# Reading an Antibody Interface on Cytidine Deaminase

Our target is cytidine deaminase from Bacillota, an enzyme that converts cytidine to uridine, and our binder is an antibody Fv.

Target, cytidine deaminase: MATTELIDLAVQASKNAYVPYSHFPIGAVLVAKDGRVFTGVNVENASFGLTNCGERTAIFKAVSEGALDFEELIVYGETEKPISPCGACRQVMAEFFAEDLKVTLVAKDKSTVVMTVKELLPYSFTDLT

Starting antibody, heavy and light chains: VH: EVQLVESGGGLVQPGGSLRLSCAASGYTSSLSVLNWVRQAPGKGLEWVGMIFLYSLTKRYNQKFKDRFTISVDKSKNTLYLQMNSLRAEDTAVYYCARMAKIEPSPFKTYWGQGTLVTVSS VL: DIQMTQSPSSLSASVGDRVTITCRASKTIFSNLAWYQQKPGKAPKLLIYSASNLESGVPSRFSGSGSGTDFTLTISSLQPEDFATYYCQQYFSTPWTFGQGTKVEIK

In silico complex, binder last:
């Protein structure tokens, strides 16, 4: 029920994605421990290295408004299986999130996989834990 | 429509305890942040603390942390303030308030009518 | 943690006057500031959120400005119903804190 509300927010956010190249809308919802809720969408660029993922959009927005203490991240993608975050997004999660923070990955049929930040970025940079 | 109704105020002796209730209706969102705010007679507003219903994360004004406890019964949509070791300076009207910033919605606040707590010998 | 300081503590004004109330935060709160009006025996009423955005149903004679640490509430032409106490509040970080209030009295 509570997770359903957040998934629906992520789905609604994804409708605002700028995805002319991939046609894969991503909507992200980031929940802060003080109850602030931030949304993010992927914003693509013809130079693919300049594309910003929905997850990073939500995180950067929250941090820019002074939210640093987070509860959960929801990532919705219009994909047949729950979306897999890219390596850059996993590294940004490792910078700002506790290792045990839950990331819920949601497919277009709303099926889910839940992973912790530690599970998403194992062994890559031990000095960042 | 969001409605918040406080109850449980009254007269209590110094050193006593009291539990305030705030019944919430008119919404079902698990993303609600519910607050206690108090106002001593003739004084300003003072934030007591909050609970985020989604995670049950609590935050307190450090002034009250040792004596006041916030809890919730989600099945009844009811917020509680347990006040222990009451002192005369705790005499105030206690408000229940919902305060939240959930994108894309603007910051919104909803307040109850308040309940008076009088701590007197 | 973040102290909010309002000025003045009280003022007297006549109907039609322009009234200005200031609020200073001890640290930047960006634009995470609200203004409330409170009349005796009543709960506070939200006037302004995000420093400058007028809440629905609030008369346009109320306005807010500022960002960072210095904020202002302005009533452009004071009306009889505006005699009340006004509070600023930050919602940038917990503990959320209020200014001490400004009482606006009829002259």
């Amino acid at each position: 029920m509570a997770t359903t509300e957040l998934i629906d927010l992520a789905v609604q956010a994804s409708k605002n994605a700028y995805v002319p190249y991939s046609h894969f809308p991503i909507g992200a919802v980031l929940v802060a421990k003080d109850g602030r809720v931030f949304t993010g969408v992927n914003v693509e660029n013809a130079s693919f290295g300049l594309t910003n993922c929905g997850e990073r959009t939500a995180i950067f927005k929250a941090v820019s408004e002074g939210a640093l203490d987070f509860e959960e991240l929801i990532v919705y993608g219009e994909t047949e299986k729950p979306i897999s975050p890219c390596g850059a997004c996993r590294q940004v999660m490792a910078e700002f999130f506790a290792e045990d923070l839950k990331v819920t990955l949601v497919a277009k049929d709303k099926s889910t996989v839940v992973m912790t930040v530690k599970e998403l970025l194992p062994y890559s940079f031990t000095d960042l834990t | 429509e969001v409605q918040l109704v406080e109850s449980g105020g009254g007269l209590v002796q110094p050193g006593g305890s009291l539990r305030l209730s705030c019944a919430a209706s008119g919404y079902t969102s698990s993303l609600s942040v519910l607050n206690w705010v108090r106002q001593a007679p003739g004084k300003g507003l003072e934030w007591v603390g909050m609970i985020f219903l989604y995670s049950l994360t609590k935050r307190y004004n450090q002034k009250f942390k040792d004596r006041f406890t916030i809890s919730v019964d989600k099945s009844k949509n009811t917020l509680y303030l347990q006040m222990n070791s009451l002192r005369a300076e705790d005499t105030a009207v206690y408000y229940c308030a919902r305060m939240a910033k959930i994108e894309p919605s603007p910051f919104k606040t909803y307040w109850g009518q308040g309940t008076l707590v009088t701590v007197s010998s | 943690d973040i102290q909010m300081t309002q000025s003045p503590s009280s003022l007297s004004a006549s109907v039609g006057d322009r009234v200005t109330i200031t609020c200073r935060a001890s640290k930047t709160i960006f634009s995470n500031l609200a203004w409330y009006q409170q009349k005796p025996g009543k709960a506070p009423k939200l006037l302004i959120y995000s420093a400058s955005n007028l809440e629905s149903g609030v008369p346009s004679r109320f306005s807010g400005s500022g960002s960072g640490t210095d904020f202002t509430l302005t009533i452009s032409s004071l009306q009889p119903e505006d005699f009340a106490t006004y509070y600023c509040q930050q919602y940038f970080s917990t503990p959320w804190t209020f200014g001490q209030g400004t009482k606006v009295e009829i002259k």

## The site

Residues are numbered sequentially along each chain. The antibody covers the target's N-terminal segment and first helix (A2, E5, L6), the strand from V31 to T39, the helix carrying K61 and E65, and the nearby stretch from D69 to E72. Much of this surface is acidic, with greasy patches at L6, V37 and F38.

Heavy-chain CDR-H1 and CDR-H2 sit over the first helix and E71/E72. Heavy-chain CDR-H3 lies along the strand, and the light chain reaches R36, E65 and G66. Every structure here is modeled, and every binding outcome is a prediction computed from those models, not a measurement.

## Heavy-chain CDR-H1 and CDR-H2 over the first helix

The first design combines heavy-chain S30->F, heavy-chain F52->W and light-chain F92->G. Predicted affinity decreases greatly, and the parent sequence stays. In the parent, heavy-chain S30 hydrogen-bonds target E5 and touches A2, heavy-chain F52 packs against V31 and G35, and light-chain F92 covers E65 and G66. The model finds no placement for the variant that it trusts, so the new contacts can't be read. Phenylalanine can't replace serine's side-chain hydrogen bond, which may contribute, but the three edits can't be separated.

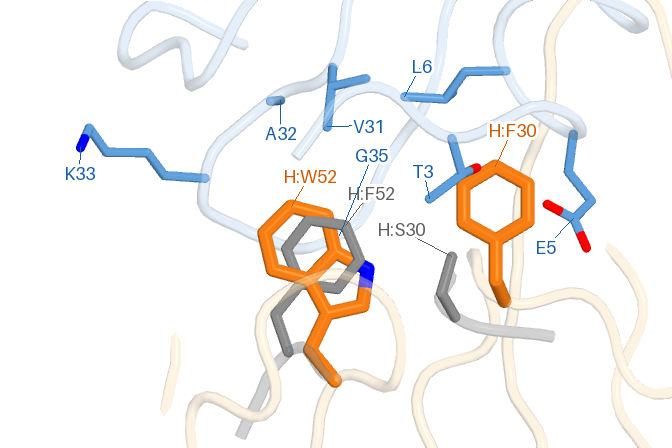
Heavy-chain S30->F and F52->W near target residues T3, E5, L6, V31, A32, K33 and G35, with old side chains gray, new ones orange and the target blue. Each close-up shows one of several predicted models, with close polar atoms joined by dashes; only those that persist from model to model count as bonds in the text.

Now take heavy-chain S29->Y with heavy-chain S55->N. This pair is predicted to be strongly deleterious, so the parent sequence is unchanged. Heavy-chain S29 hydrogen-bonds target E5, and heavy-chain S55 rests against E71. Both replacements are larger than serine, and crowding is a plausible reason, though the variant's pose is too uncertain to show it or to say which edit matters more.

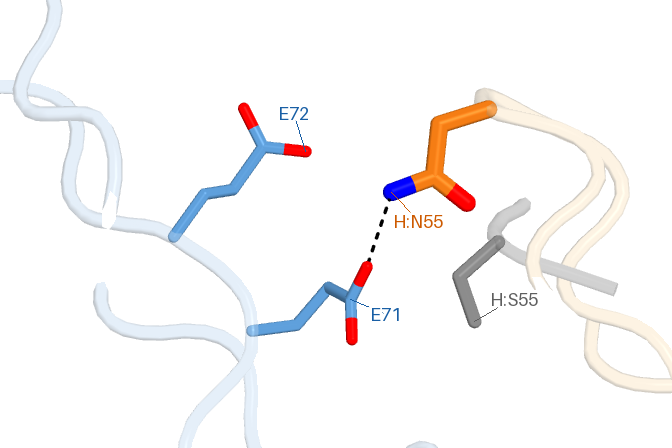
Heavy-chain S55->N beside target residues E71 and E72.

## Heavy-chain CDR-H3 along the strand

Heavy-chain K101->N is a single edit, and predicted affinity decreases; we keep the parent sequence. K101 pairs backbone to backbone with target V37 and forms a salt bridge with E65. N101 has neither, making only faint contact with G35 and R36. Neighboring heavy-chain E103 also loses its contacts with F38 and T39. Light-chain N32 gains a hydrogen bond to E65, which evidently doesn't compensate. The likely problem is the loss of a positive charge facing an acid.

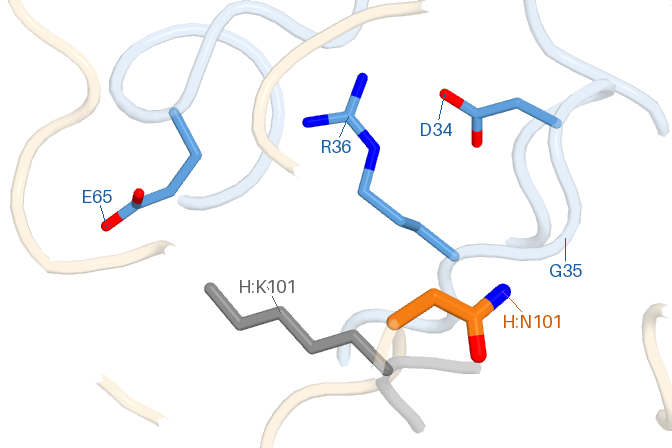
Heavy-chain K101->N near target residues D34, G35, R36 and E65.

What about heavy-chain K101->M, which keeps a long side chain but drops the charge? The predicted effect is negative, and large; the parent sequence remains. Methionine can't form the salt bridge to target E65, which fits the result for asparagine. No reliable pose emerges, so whether the backbone pairing with V37 survives is unknown.

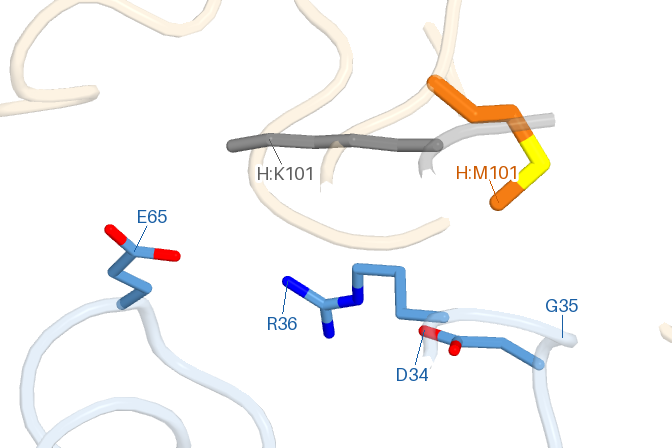
Heavy-chain K101->M near target residues D34, G35, R36 and E65.

## Both chains at the edges of the site

Heavy-chain S30->F returns here with light-chain F92->G, now joined by heavy-chain T57->S. Again predicted affinity decreases greatly, and the parent sequence holds. Heavy-chain T57 makes only light contact with target K33 and E71, whereas S30 and light-chain F92 make the contacts described earlier. This result doesn't depend on an edit at F52, but S30->F and F92->G still travel together, so neither can be blamed alone. The pose is again unresolved.

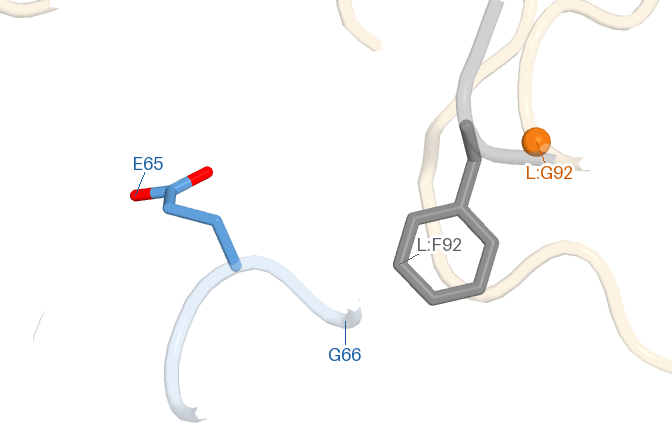
Light-chain F92->G near target residues E65 and G66.

Heavy-chain F52->L and heavy-chain Y54->I together are predicted to be strongly deleterious, and we stay with the parent sequence. F52 packs on target V31 and G35; Y54 packs on A2, L6 and E72 and hydrogen-bonds E72. Isoleucine can't make that hydrogen bond, and both edits remove an aromatic ring. That is a reasonable inference for the pair, but the model offers no dependable pose to test it.

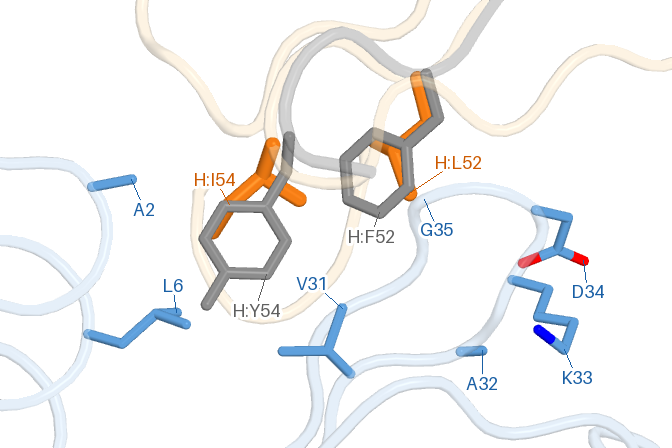
Heavy-chain F52->L and Y54->I, laid onto the parent's pose, near target residues A2, L6, V31, A32, K33, D34 and G35.

Heavy-chain S30->D comes with heavy-chain V33->T. Predicted affinity increases, and this design becomes the parent sequence. The direct contacts don't explain it: D30 only grazes target E5, where S30 had hydrogen bonds, and T33 touches D34 and G35 lightly. The gains lie nearby, where heavy-chain S55 and T57 now hydrogen-bond E71 and F52 packs on K33. How the two edits share the benefit is unknown.

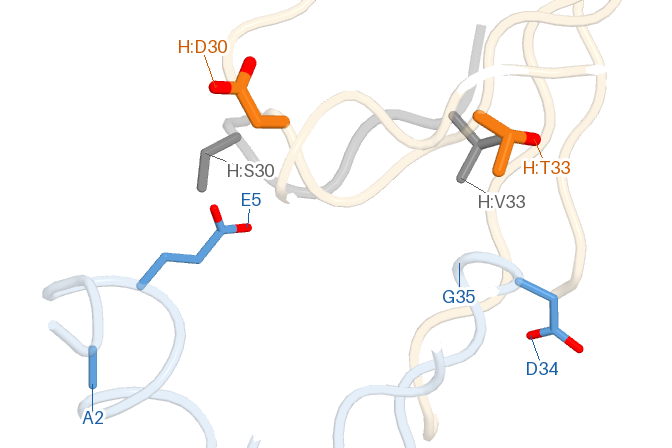
Heavy-chain S30->D and V33->T near target residues A2, E5, D34 and G35.

## Heavy-chain CDR-H2 and the light-chain loops

Heavy-chain M50->R and light-chain F30->L form the next pair, for which the predicted effect is strongly negative; the parent sequence is retained. M50 packs on target D34, while R50 hydrogen-bonds the backbone of K33. Light-chain L30 gains packing on E65. Against this, heavy-chain R59 loses its salt bridge with D69, T57 its hydrogen bond to E71, and F52 its packing on K33. Placing arginine close to positively charged K33 may be unfavorable, though the edits aren't isolated.

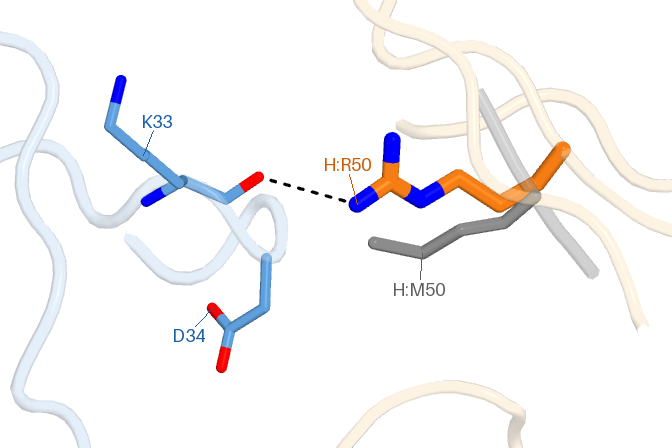
Heavy-chain M50->R near target residues K33 and D34.

In the light chain, N32->Y is paired with W96->Y. Predicted affinity decreases, so the parent sequence is not replaced. Y32 actually gains contacts, packing on and hydrogen-bonding both target R36 and E65. But Y96 hardly meets D34, where W96 packed, light-chain F92 leaves E65, and heavy-chain E103 loses a hydrogen bond to T39. The bulkier Y32 may disturb its surroundings; more contacts at one residue needn't mean a better interface.

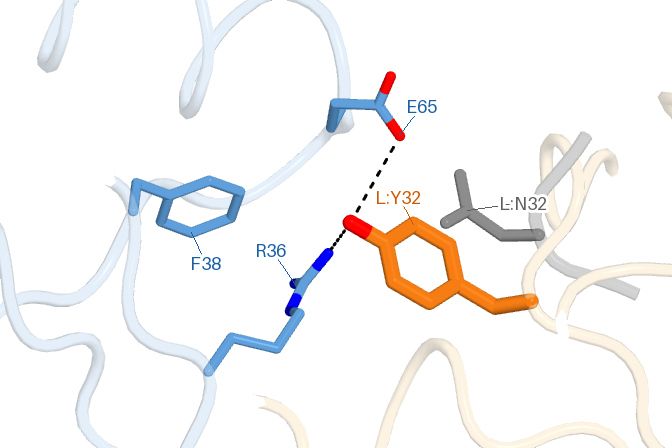
Light-chain N32->Y near target residues R36, F38 and E65.

## Heavy-chain L31 and Y54 at the first helix

Here heavy-chain L31->F accompanies heavy-chain Y54->I. The pair is predicted to be highly deleterious, leaving the parent sequence in place. L31 packs on target E5 and L6, and Y54 now packs on T3, L6 and E72 while hydrogen-bonding E72. Isoleucine again forfeits that polar contact, a likely contributor, but L31->F could matter too, and the modeled pose is unreliable.

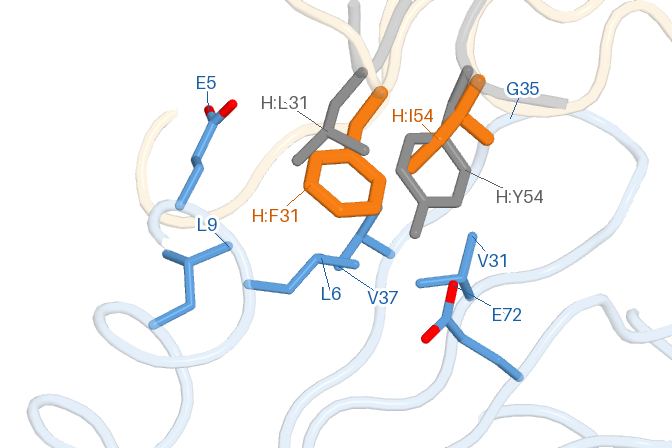
Heavy-chain L31->F and Y54->I, laid onto the parent's pose, near target residues E5, L6, L9, V31, G35, V37 and E72.

## Heavy-chain CDR-H3 with light-chain CDR-L3

Heavy-chain E103->D shortens an acid without removing its charge. It is predicted to be beneficial, and becomes the parent sequence. D103 keeps the salt bridge with target K61, the backbone pairing with V37 and the hydrogen bond to the backbone of T39. It loses the bond to T39's side chain but packs on that residue. The shorter acid probably fits more neatly while preserving the essential charge.

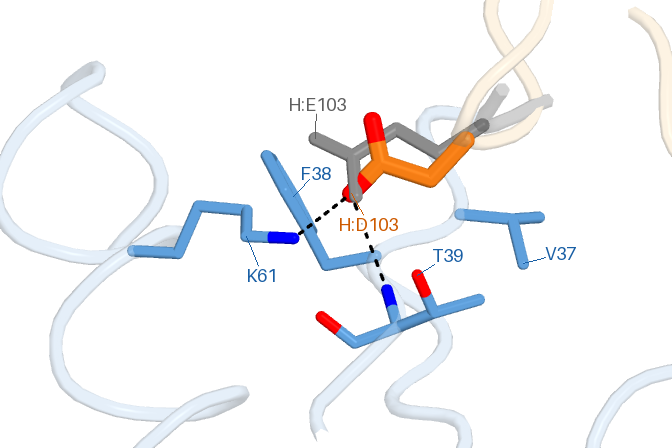
Heavy-chain E103->D near target residues V37, F38, T39 and K61.

Heavy-chain I102->V is combined with light-chain Y91->L and light-chain F92->N. Predicted affinity increases, and the parent sequence now carries all three edits. V102 still packs on target V37 but gives up L9. L91 loses a backbone hydrogen bond to R36; N92 keeps its own, but no longer packs on E65 and G66. Light-chain F30 now covers S64, E65 and G66, perhaps making up for the lost F92 packing. Credit belongs to the set, not to any one edit.

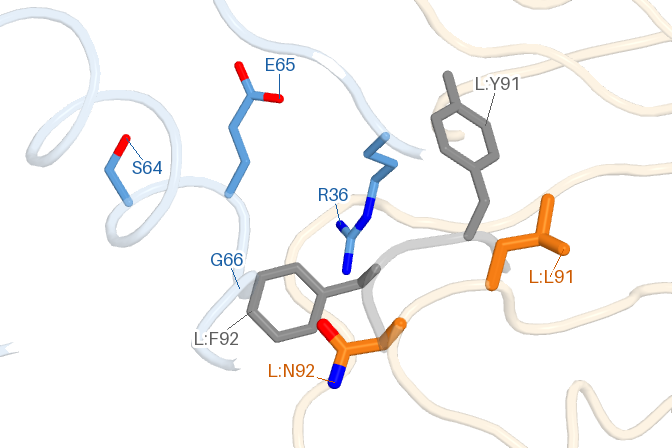
Light-chain Y91->L and F92->N near target residues R36, S64, E65 and G66.

At the same heavy-chain position, consider V102->Y alone. Predicted affinity decreases greatly, and the parent sequence stands. Y102 only brushes target L9, and the packing on V37 is gone. Heavy-chain K101 and D103 both lose their backbone pairing with V37, and D103 also leaves F38. Tyrosine is probably too bulky here, pushing the loop off the strand.

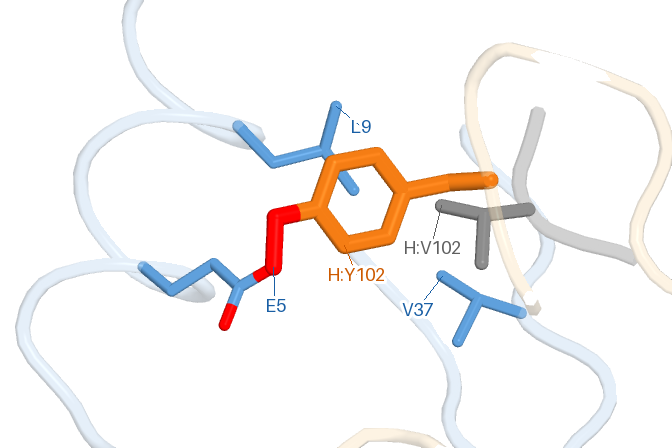
Heavy-chain V102->Y near target residues E5, L9 and V37.

## Heavy-chain Y54 by itself

Heavy-chain Y54->G is predicted to be deleterious, and the parent sequence is kept. Y54 packs on target T3, L6 and E72 and hydrogen-bonds E72; G54 retains only a faint touch on T3. A new backbone hydrogen bond from heavy-chain D30 to E5 doesn't make up the difference. With no side chain, glycine loses both the ring and the polar group, and this single edit shows that Y54 matters in its own right.

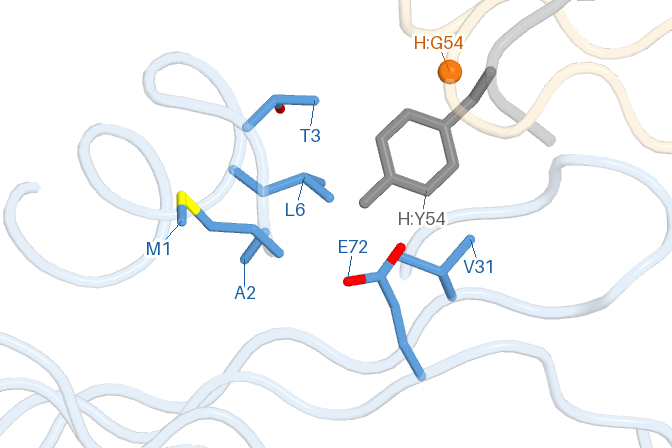
Heavy-chain Y54->G near target residues M1, A2, T3, L6, V31 and E72.

## The whole interface

The best design overall combines heavy-chain S30->D, V33->T, I102->V and E103->D with light-chain Y91->L and F92->N. Its predicted affinity is far higher than that of the starting antibody.

Best design, heavy and light chains: VH: EVQLVESGGGLVQPGGSLRLSCAASGYTSDLSTLNWVRQAPGKGLEWVGMIFLYSLTKRYNQKFKDRFTISVDKSKNTLYLQMNSLRAEDTAVYYCARMAKVDPSPFKTYWGQGTLVTVSS VL: DIQMTQSPSSLSASVGDRVTITCRASKTIFSNLAWYQQKPGKAPKLLIYSASNLESGVPSRFSGSGSGTDFTLTISSLQPEDFATYYCQQLNSTPWTFGQGTKVEIK

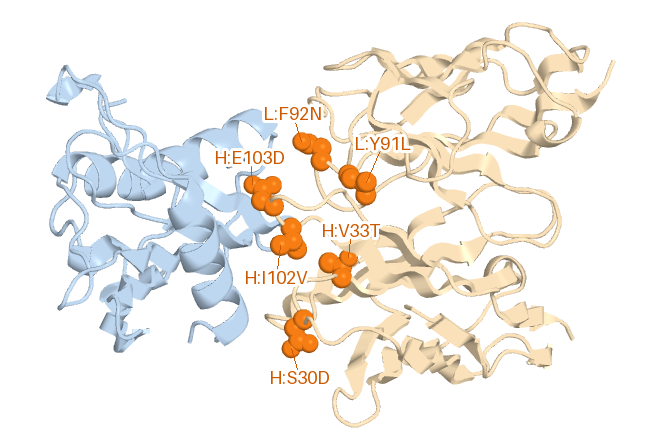
The whole final complex, with the target pale blue, the binder pale orange and the side chains that differ from the start shown as orange spheres.

## What this target wants from a binder

The predictions favor a heavy-chain CDR-H3 that lies flat along the target strand. Position 101 wants lysine: both uncharged replacements fare worse, although in the final model K101 packs on R36 and pairs with V37 rather than bridging E65. Position 102 wants a modest aliphatic side chain against V37, not tyrosine. Position 103 wants an acid for K61, with aspartate preferred to glutamate.

In heavy-chain CDR-H2, keep Y54, whose ring and polar group serve L6 and E72. Aromatic F52, M50 and small S55 also look worth keeping, as do S29 and L31 in CDR-H1, but their edits were tested only in combinations. R59, never edited, bridges acidic D69. Position 30 accepts aspartate alongside V33->T, while phenylalanine there appears only in failing combinations.

On the light chain, the predictions favor N32 and W96 as a pair, F30 covering S64 to G66, and asparagine at 92 within its winning set. Above all, avoid discarding charges that face opposite charges, and avoid bulk where the heavy chain follows the strand.